The starting design is a 92-residue minibinder that lays two helices against a DUF86 domain-containing protein from Campylobacterales, shown here possibly as just one of its domains. None of these binders has been made or tested, so every structure and binding effect is computed.

Target sequence: MSNSLLCDKLQDILEAIEIVQNRTVSILTPDKFTDSDDGLVLFDSILMRLQTIGETLKSIEKSDSVFFAKFADSDIEGAIKLRDIISHHYADINPAIVFDICKNHLDQLKSKIQTMLNEACR

Starting binder: MSEEEQEERYERYAAIFQRISKRLELLLRILPSFSPRELRLLYRWVKNFYRHISDPLAGDGNSEETRRILAEMRRFLQEAMERVQREIERRQ

Predicted starting complex, target first:
Amino acid sequence: MSNSLLCDKLQDILEAIEIVQNRTVSILTPDKFTDSDDGLVLFDSILMRLQTIGETLKSIEKSDSVFFAKFADSDIEGAIKLRDIISHHYADINPAIVFDICKNHLDQLKSKIQTMLNEACR
Amino acid sequence: MSEEEQEERYERYAAIFQRISKRLELLLRILPSFSPRELRLLYRWVKNFYRHISDPLAGDGNSEETRRILAEMRRFLQEAMERVQREIERRQ
């Protein structure tokens, strides 16, 4: 994969993280994901983006393995594993787990993606 | 497979279909509010579900009832992909 495609994929991941963060800034409890139709729409939009983040990271691992190996860590591997969990458990994934990811884990992933962007988008 | 195991499999897929259809119909009702990038993400997401159920549908151990509900779920997901694609094309 060329550097421009790698850079595009990393930009897509960063944008997805930022959208999830922006849409959950006012969500204070996991019950908000399931207590209304609007909450369910928000929840599914978050799941969709979290799954896509992991899929895009897996794609980079396959196409740019040397680059990926430089940055692989528990944050990156966790995002890829989350993709698998969402794929298999979409209908019954625990909203509390998704809430915790949104509130407590996305900043670390975002920082890793920004570091990867700085190297790939030169 | 025992009759009890076949019924448990059917109930599991029926519950999955009910939950997925409700949630996707909520998203499909608001397609005009999605950005072009959001529409592409939704299309891929529905396509992944379509692929995910294809292996169980191909299995030889399914009862007629289980095959029927998996086929209905596959048809629903294909229609959902077409609705998203039509919205993408409308925005040309």

The binder's first helix runs from the target's loop residues Tyr90 and Ala91 to its Asp37, Leu40 and Val41. The second covers target Met48, with salt bridges nearby. All replacements are in the binder, each made on the current lead, the best design so far.

Would R23Q, R37D and F49M together make the binder better?

Prediction: Probably not; it looks far worse. In the current lead, binder Arg23 pairs with target Asp44, Arg37 pairs with target Asp12 and Glu15, and Phe49 rests on target Tyr90. The variant has no reliable pose. Removing positive charge beside these acids may be costly, but no replacement is isolated.

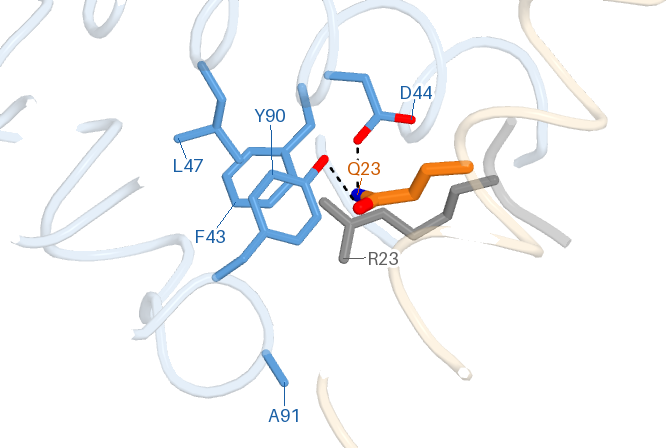
R23Q near target Asp44 and Tyr90, with the old side chain gray, the new one orange and target residues blue. The close-ups each come from a single predicted structure, whose polar contacts are dashed; some don't hold up in repeat predictions, and the text doesn't count them.

How does L42S affect affinity for the target?

Prediction: Affinity decreases sharply. Leu42, on the binder's second helix, packs against target Met48, while the variant cannot be placed with confidence. Serine is probably too small and polar to cover that methionine.

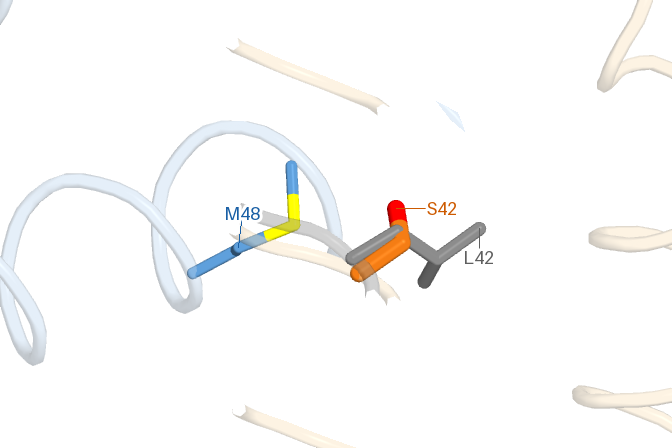
L42S, laid onto the earlier pose, beside target Met48.

Would the variant with L42F and H52Y hurt the binder's grip?

Prediction: No, it would improve it. Binder Phe42 keeps the contact with target Met48, and Tyr52 touches target Ser87 as well as the His88 that histidine reached. Larger aromatic surfaces may help, though their contributions cannot be separated. This variant becomes the current lead.

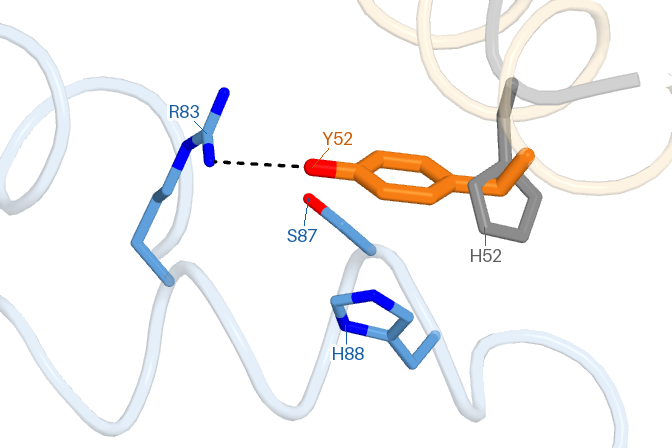
H52Y near target Arg83, Ser87 and His88.

Would R23H with L41I make the binder better?

Prediction: Probably not; it looks much worse. Besides pairing with target Asp44, binder Arg23 hydrogen-bonds to the target's Tyr90 backbone, while binder Leu41 lies against target Arg49 and Thr52. No dependable pose emerges. Histidine lacks arginine's reach and steady charge, but isoleucine's branching could also matter.

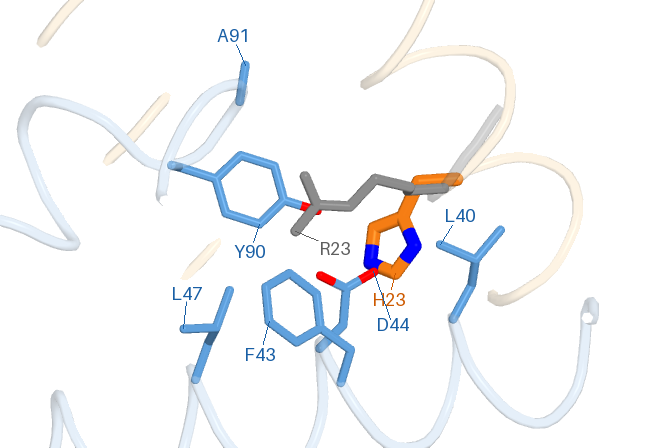
R23H, laid onto the earlier pose, near target Phe43, Asp44 and Tyr90.

What does I20M do to affinity?

Prediction: It has no discernible effect. Ile20, on the binder's first helix, touches target Tyr90 and Ala91; methionine keeps only Tyr90. Either hydrophobic side chain seems adequate, and the current lead retains isoleucine.

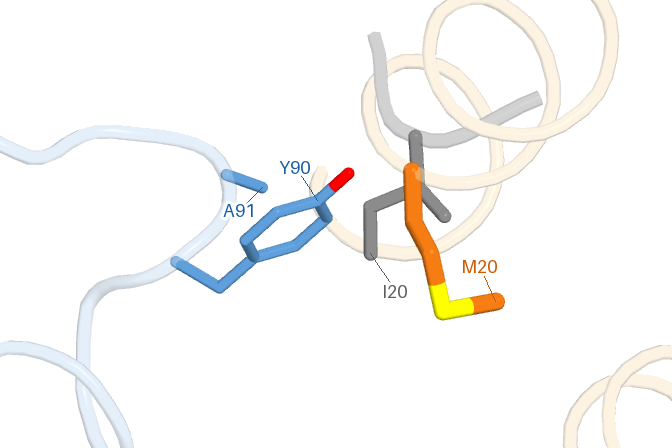
I20M beside target Tyr90 and Ala91.

Would the L26N variant hurt the binder's grip?

Prediction: Yes, it would weaken binding. Binder Leu26 rests against target Asp37 and Leu40, and with asparagine the pose is uncertain. A polar amide is probably a poor partner for the target's leucine.

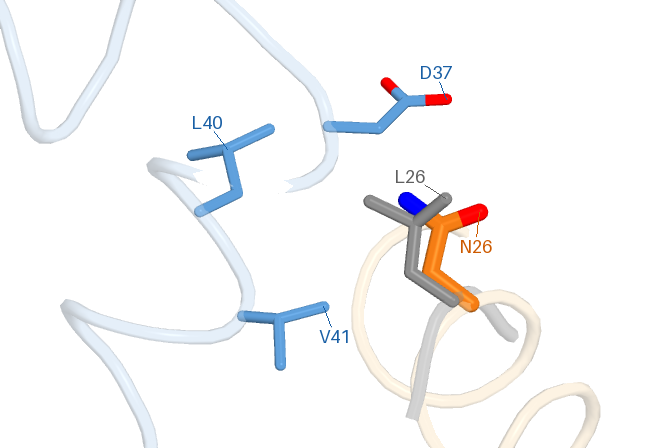
L26N, laid onto the earlier pose, near target Asp37, Leu40 and Val41.

Would combining I16V, R19F and F49I make the binder better?

Prediction: Probably not; it looks considerably worse. All these positions face the target's loop: binder Ile16 touches its Ala91, Arg19 hydrogen-bonds to that alanine's backbone, and Phe49 meets its Tyr90. Without a trustworthy pose or separate variants, the loss cannot be assigned.

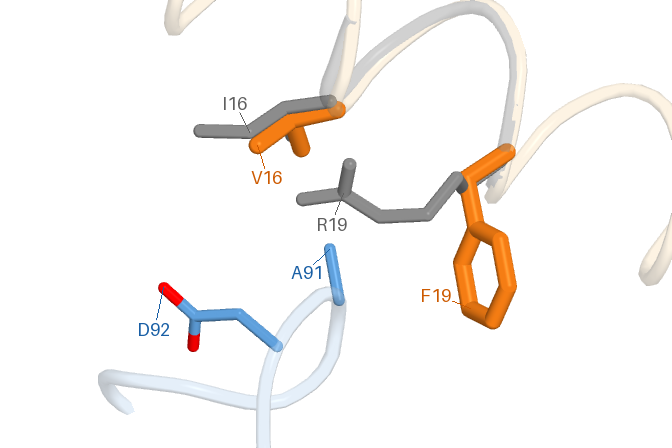
R19F and I16V, laid onto the earlier pose, near target Ala91 and Asp92.

What is the effect of K22T on affinity?

Prediction: Affinity falls steeply. Lys22, on the binder's first helix, only grazes target Asp37 and Leu40, yet the variant has no settled pose. The contacts do not explain this; threonine may suit the helix less well.

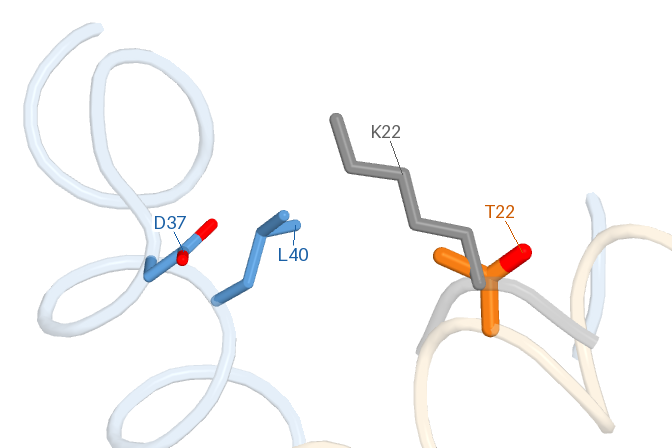
K22T near target Asp37 and Leu40.

Would the I30Y variant loosen the binder's grip?

Prediction: Yes, it would weaken binding greatly. Binder Ile30 makes a compact hydrophobic contact with target Val41. The tyrosine variant cannot be positioned reliably, perhaps because the ring is too bulky there.

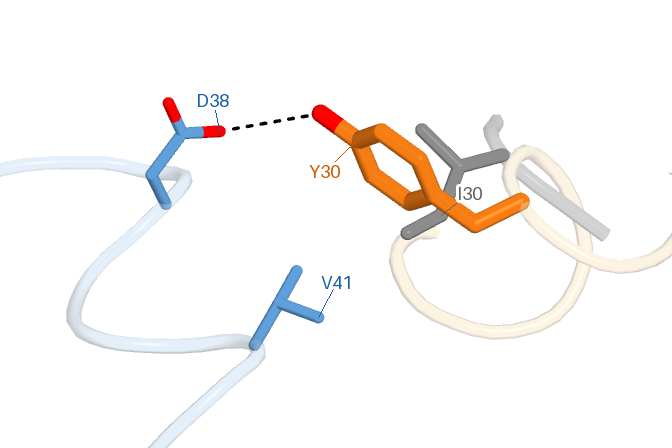
I30Y near target Asp38 and Val41.

Would W45F make the binder better?

Prediction: Probably, yes, and by a wide margin. Trp45, on the binder's second helix, packs against target Asp44, Leu47, Met48 and Tyr90 and hydrogen-bonds to target Gln51. Phenylalanine gives up that bond and the Asp44 contact, keeps the rest, and packs against target Gln51 and Ile86.

Nearby, binder Asn48 gains a hydrogen bond to target Gln51, while binder Leu24 and Arg44 reach target Tyr90 and Glu55, respectively. The smaller ring may seat better in this largely hydrophobic patch, letting its neighbors close in. This is now the current lead.

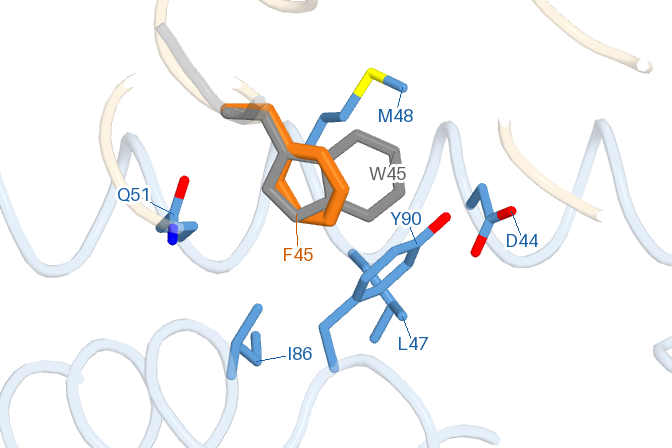
W45F among target Leu47, Met48, Gln51, Ile86 and Tyr90.

How do R23E, L27Y and Y52L together affect affinity?

Prediction: Affinity decreases markedly. Binder Arg23 pairs with target Asp44, Leu27 covers target Val41 and Met48, and Tyr52 meets target His88; the variant has no credible pose. Glutamate could repel the target's aspartate, but the other replacements may also contribute.

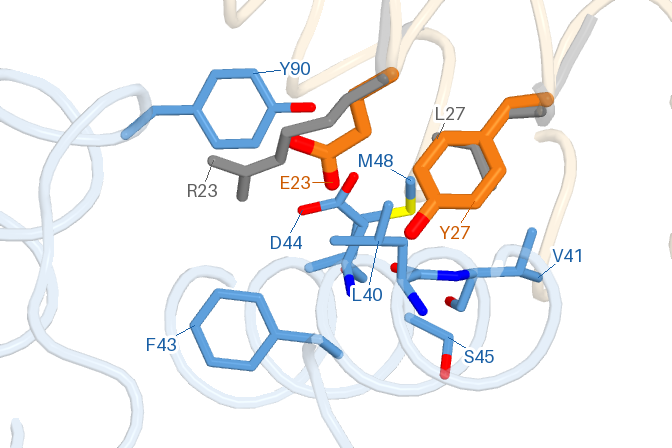
R23E and L27Y, laid onto the earlier pose, near target Val41, Asp44 and Met48.

Would the variant with R19E, L24I and P56V hurt the binder's grip?

Prediction: No, it would strengthen it. Binder Glu19 still touches target Ala91 but loses arginine's backbone hydrogen bond, and Ile24 keeps leucine's contact with target Tyr90. Neither residue at binder position 56 steadily touches the target, and binder Arg44 stops packing against target Glu55.

These contacts do not account for the gain. Removing a proline might steady the second helix, but that replacement is not isolated. The current lead takes all three.

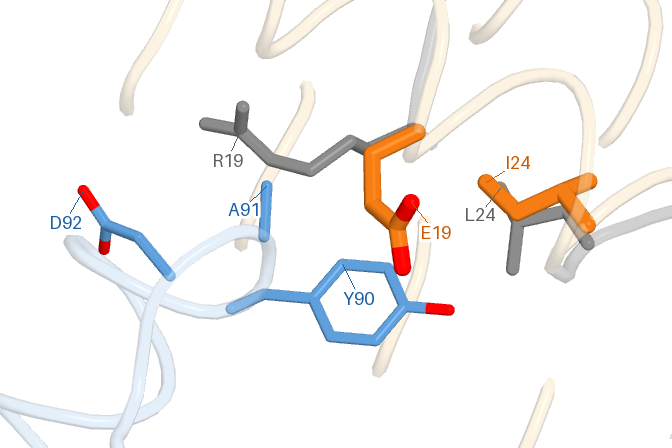
R19E and L24I near target Tyr90, Ala91 and Asp92.

Would L27Y alone make the binder better?

Prediction: Probably not; it looks far worse. Binder Leu27 nestles against target Val41, Asp44 and Met48, and with tyrosine the pose becomes unreliable. The ring probably crowds this spot, which could also explain the earlier combination containing L27Y.

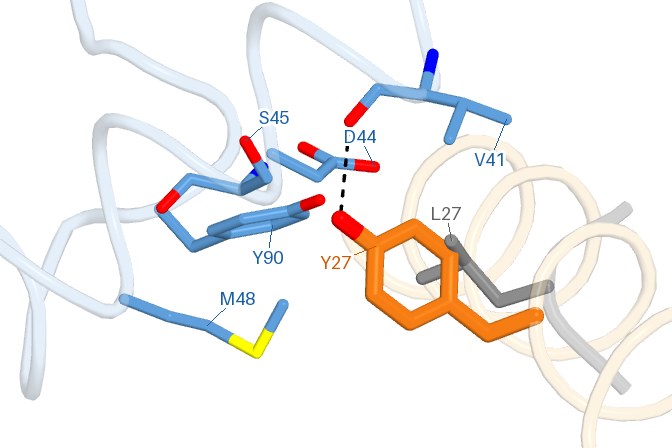
L27Y near target Val41, Asp44 and Met48.

How does R44E affect affinity?

Prediction: Affinity shows no discernible change. Binder Arg44 forms a salt bridge with target Glu55, whereas glutamate merely brushes target Gln51. The bridge apparently adds little, perhaps because water competes for both charges. The current lead keeps arginine.

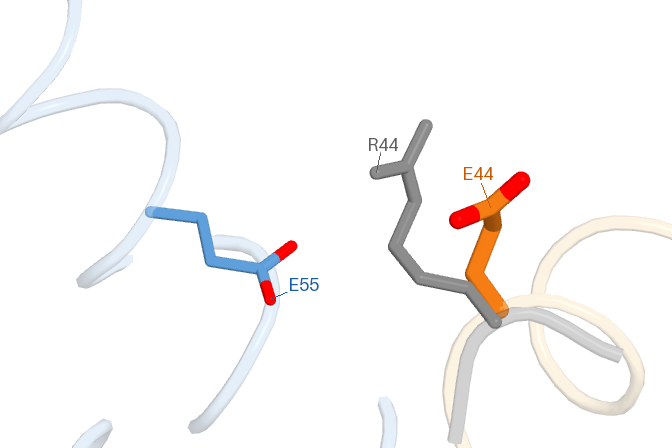
R44E near target Glu55.

Would the variant with I24E, L27Y and E38W hurt the binder's grip?

Prediction: Yes, it would weaken binding severely. Binder Ile24 touches target Tyr90, Leu27 sits by target Val41 and Met48, and Glu38 pairs with target Arg23 and Arg49. No convincing pose remains. Since L27Y is damaging alone, this says little about the other replacements.

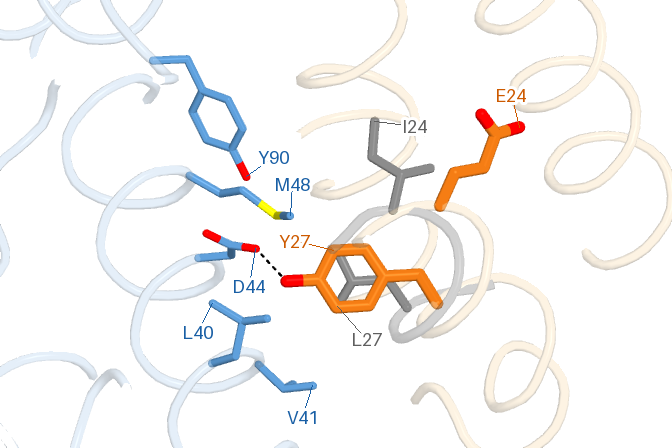
L27Y and I24E near target Val41, Met48 and Tyr90.

Would I16L with L27P make the binder better?

Prediction: Probably not; it looks much worse. Binder Ile16 meets target Ala91 and Leu27 covers target Val41, Asp44 and Met48, but the variant's placement is uncertain. Proline likely disrupts the first helix, although I16L may contribute.

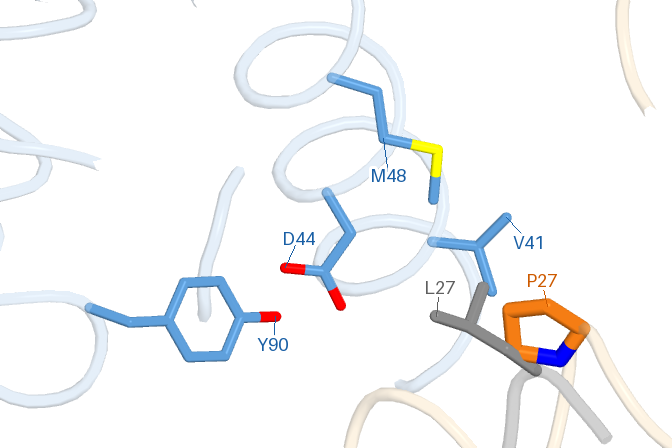
L27P near target Val41, Asp44 and Met48.

What is the effect of F49L on affinity?

Prediction: Affinity increases. Leucine, like phenylalanine, packs against target Tyr90 from the binder's second helix. Binder Arg23 gains a hydrogen bond to that tyrosine, while binder Ile24 loses touch with it and binder Arg12 loses a salt bridge to target Asp92. Leucine's shape may let the tyrosine settle more favorably. This variant becomes the current lead.

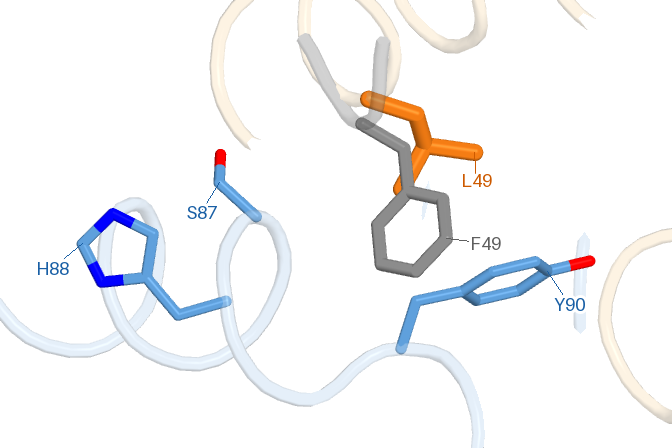
F49L near target Ser87, His88 and Tyr90.

The best design overall carries R19E, L24I, L42F, W45F, F49L, H52Y and P56V. It is predicted to bind far better than the start, with a confidently modelled interface.

Final binder: MSEEEQEERYERYAAIFQEISKRIELLLRILPSFSPRELRLFYRFVKNLYRYISDVLAGDGNSEETRRILAEMRRFLQEAMERVQREIERRQ

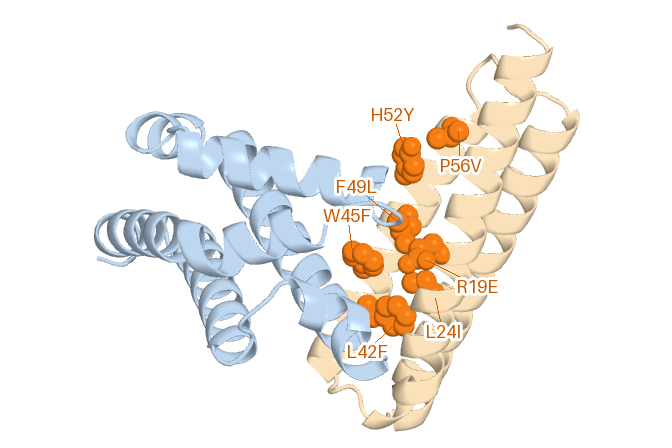
The final complex, with the target pale blue, the binder pale orange and side chains that differ from the start as orange spheres.

For this target, the predictions favor close-fitting hydrophobic side chains around its Met48 and Tyr90: phenylalanine over tryptophan at binder position 45, leucine over phenylalanine at 49, and isoleucine or methionine at 20. Binder Phe42 and Tyr52 are favored as a pair. Along the target's Leu40 and Val41, aliphatic residues fare best at binder positions 26, 27 and 30.

Around that core, the best model pairs binder Arg23, Arg37 and Glu38 with target Asp44, Asp12 and Arg23, respectively, though none is varied alone; the bridge from binder Arg44 looks dispensable. In the binder, the predictions argue against serine at 42, asparagine at 26, threonine at 22, tyrosine at 27 or 30, and probably proline within the first helix.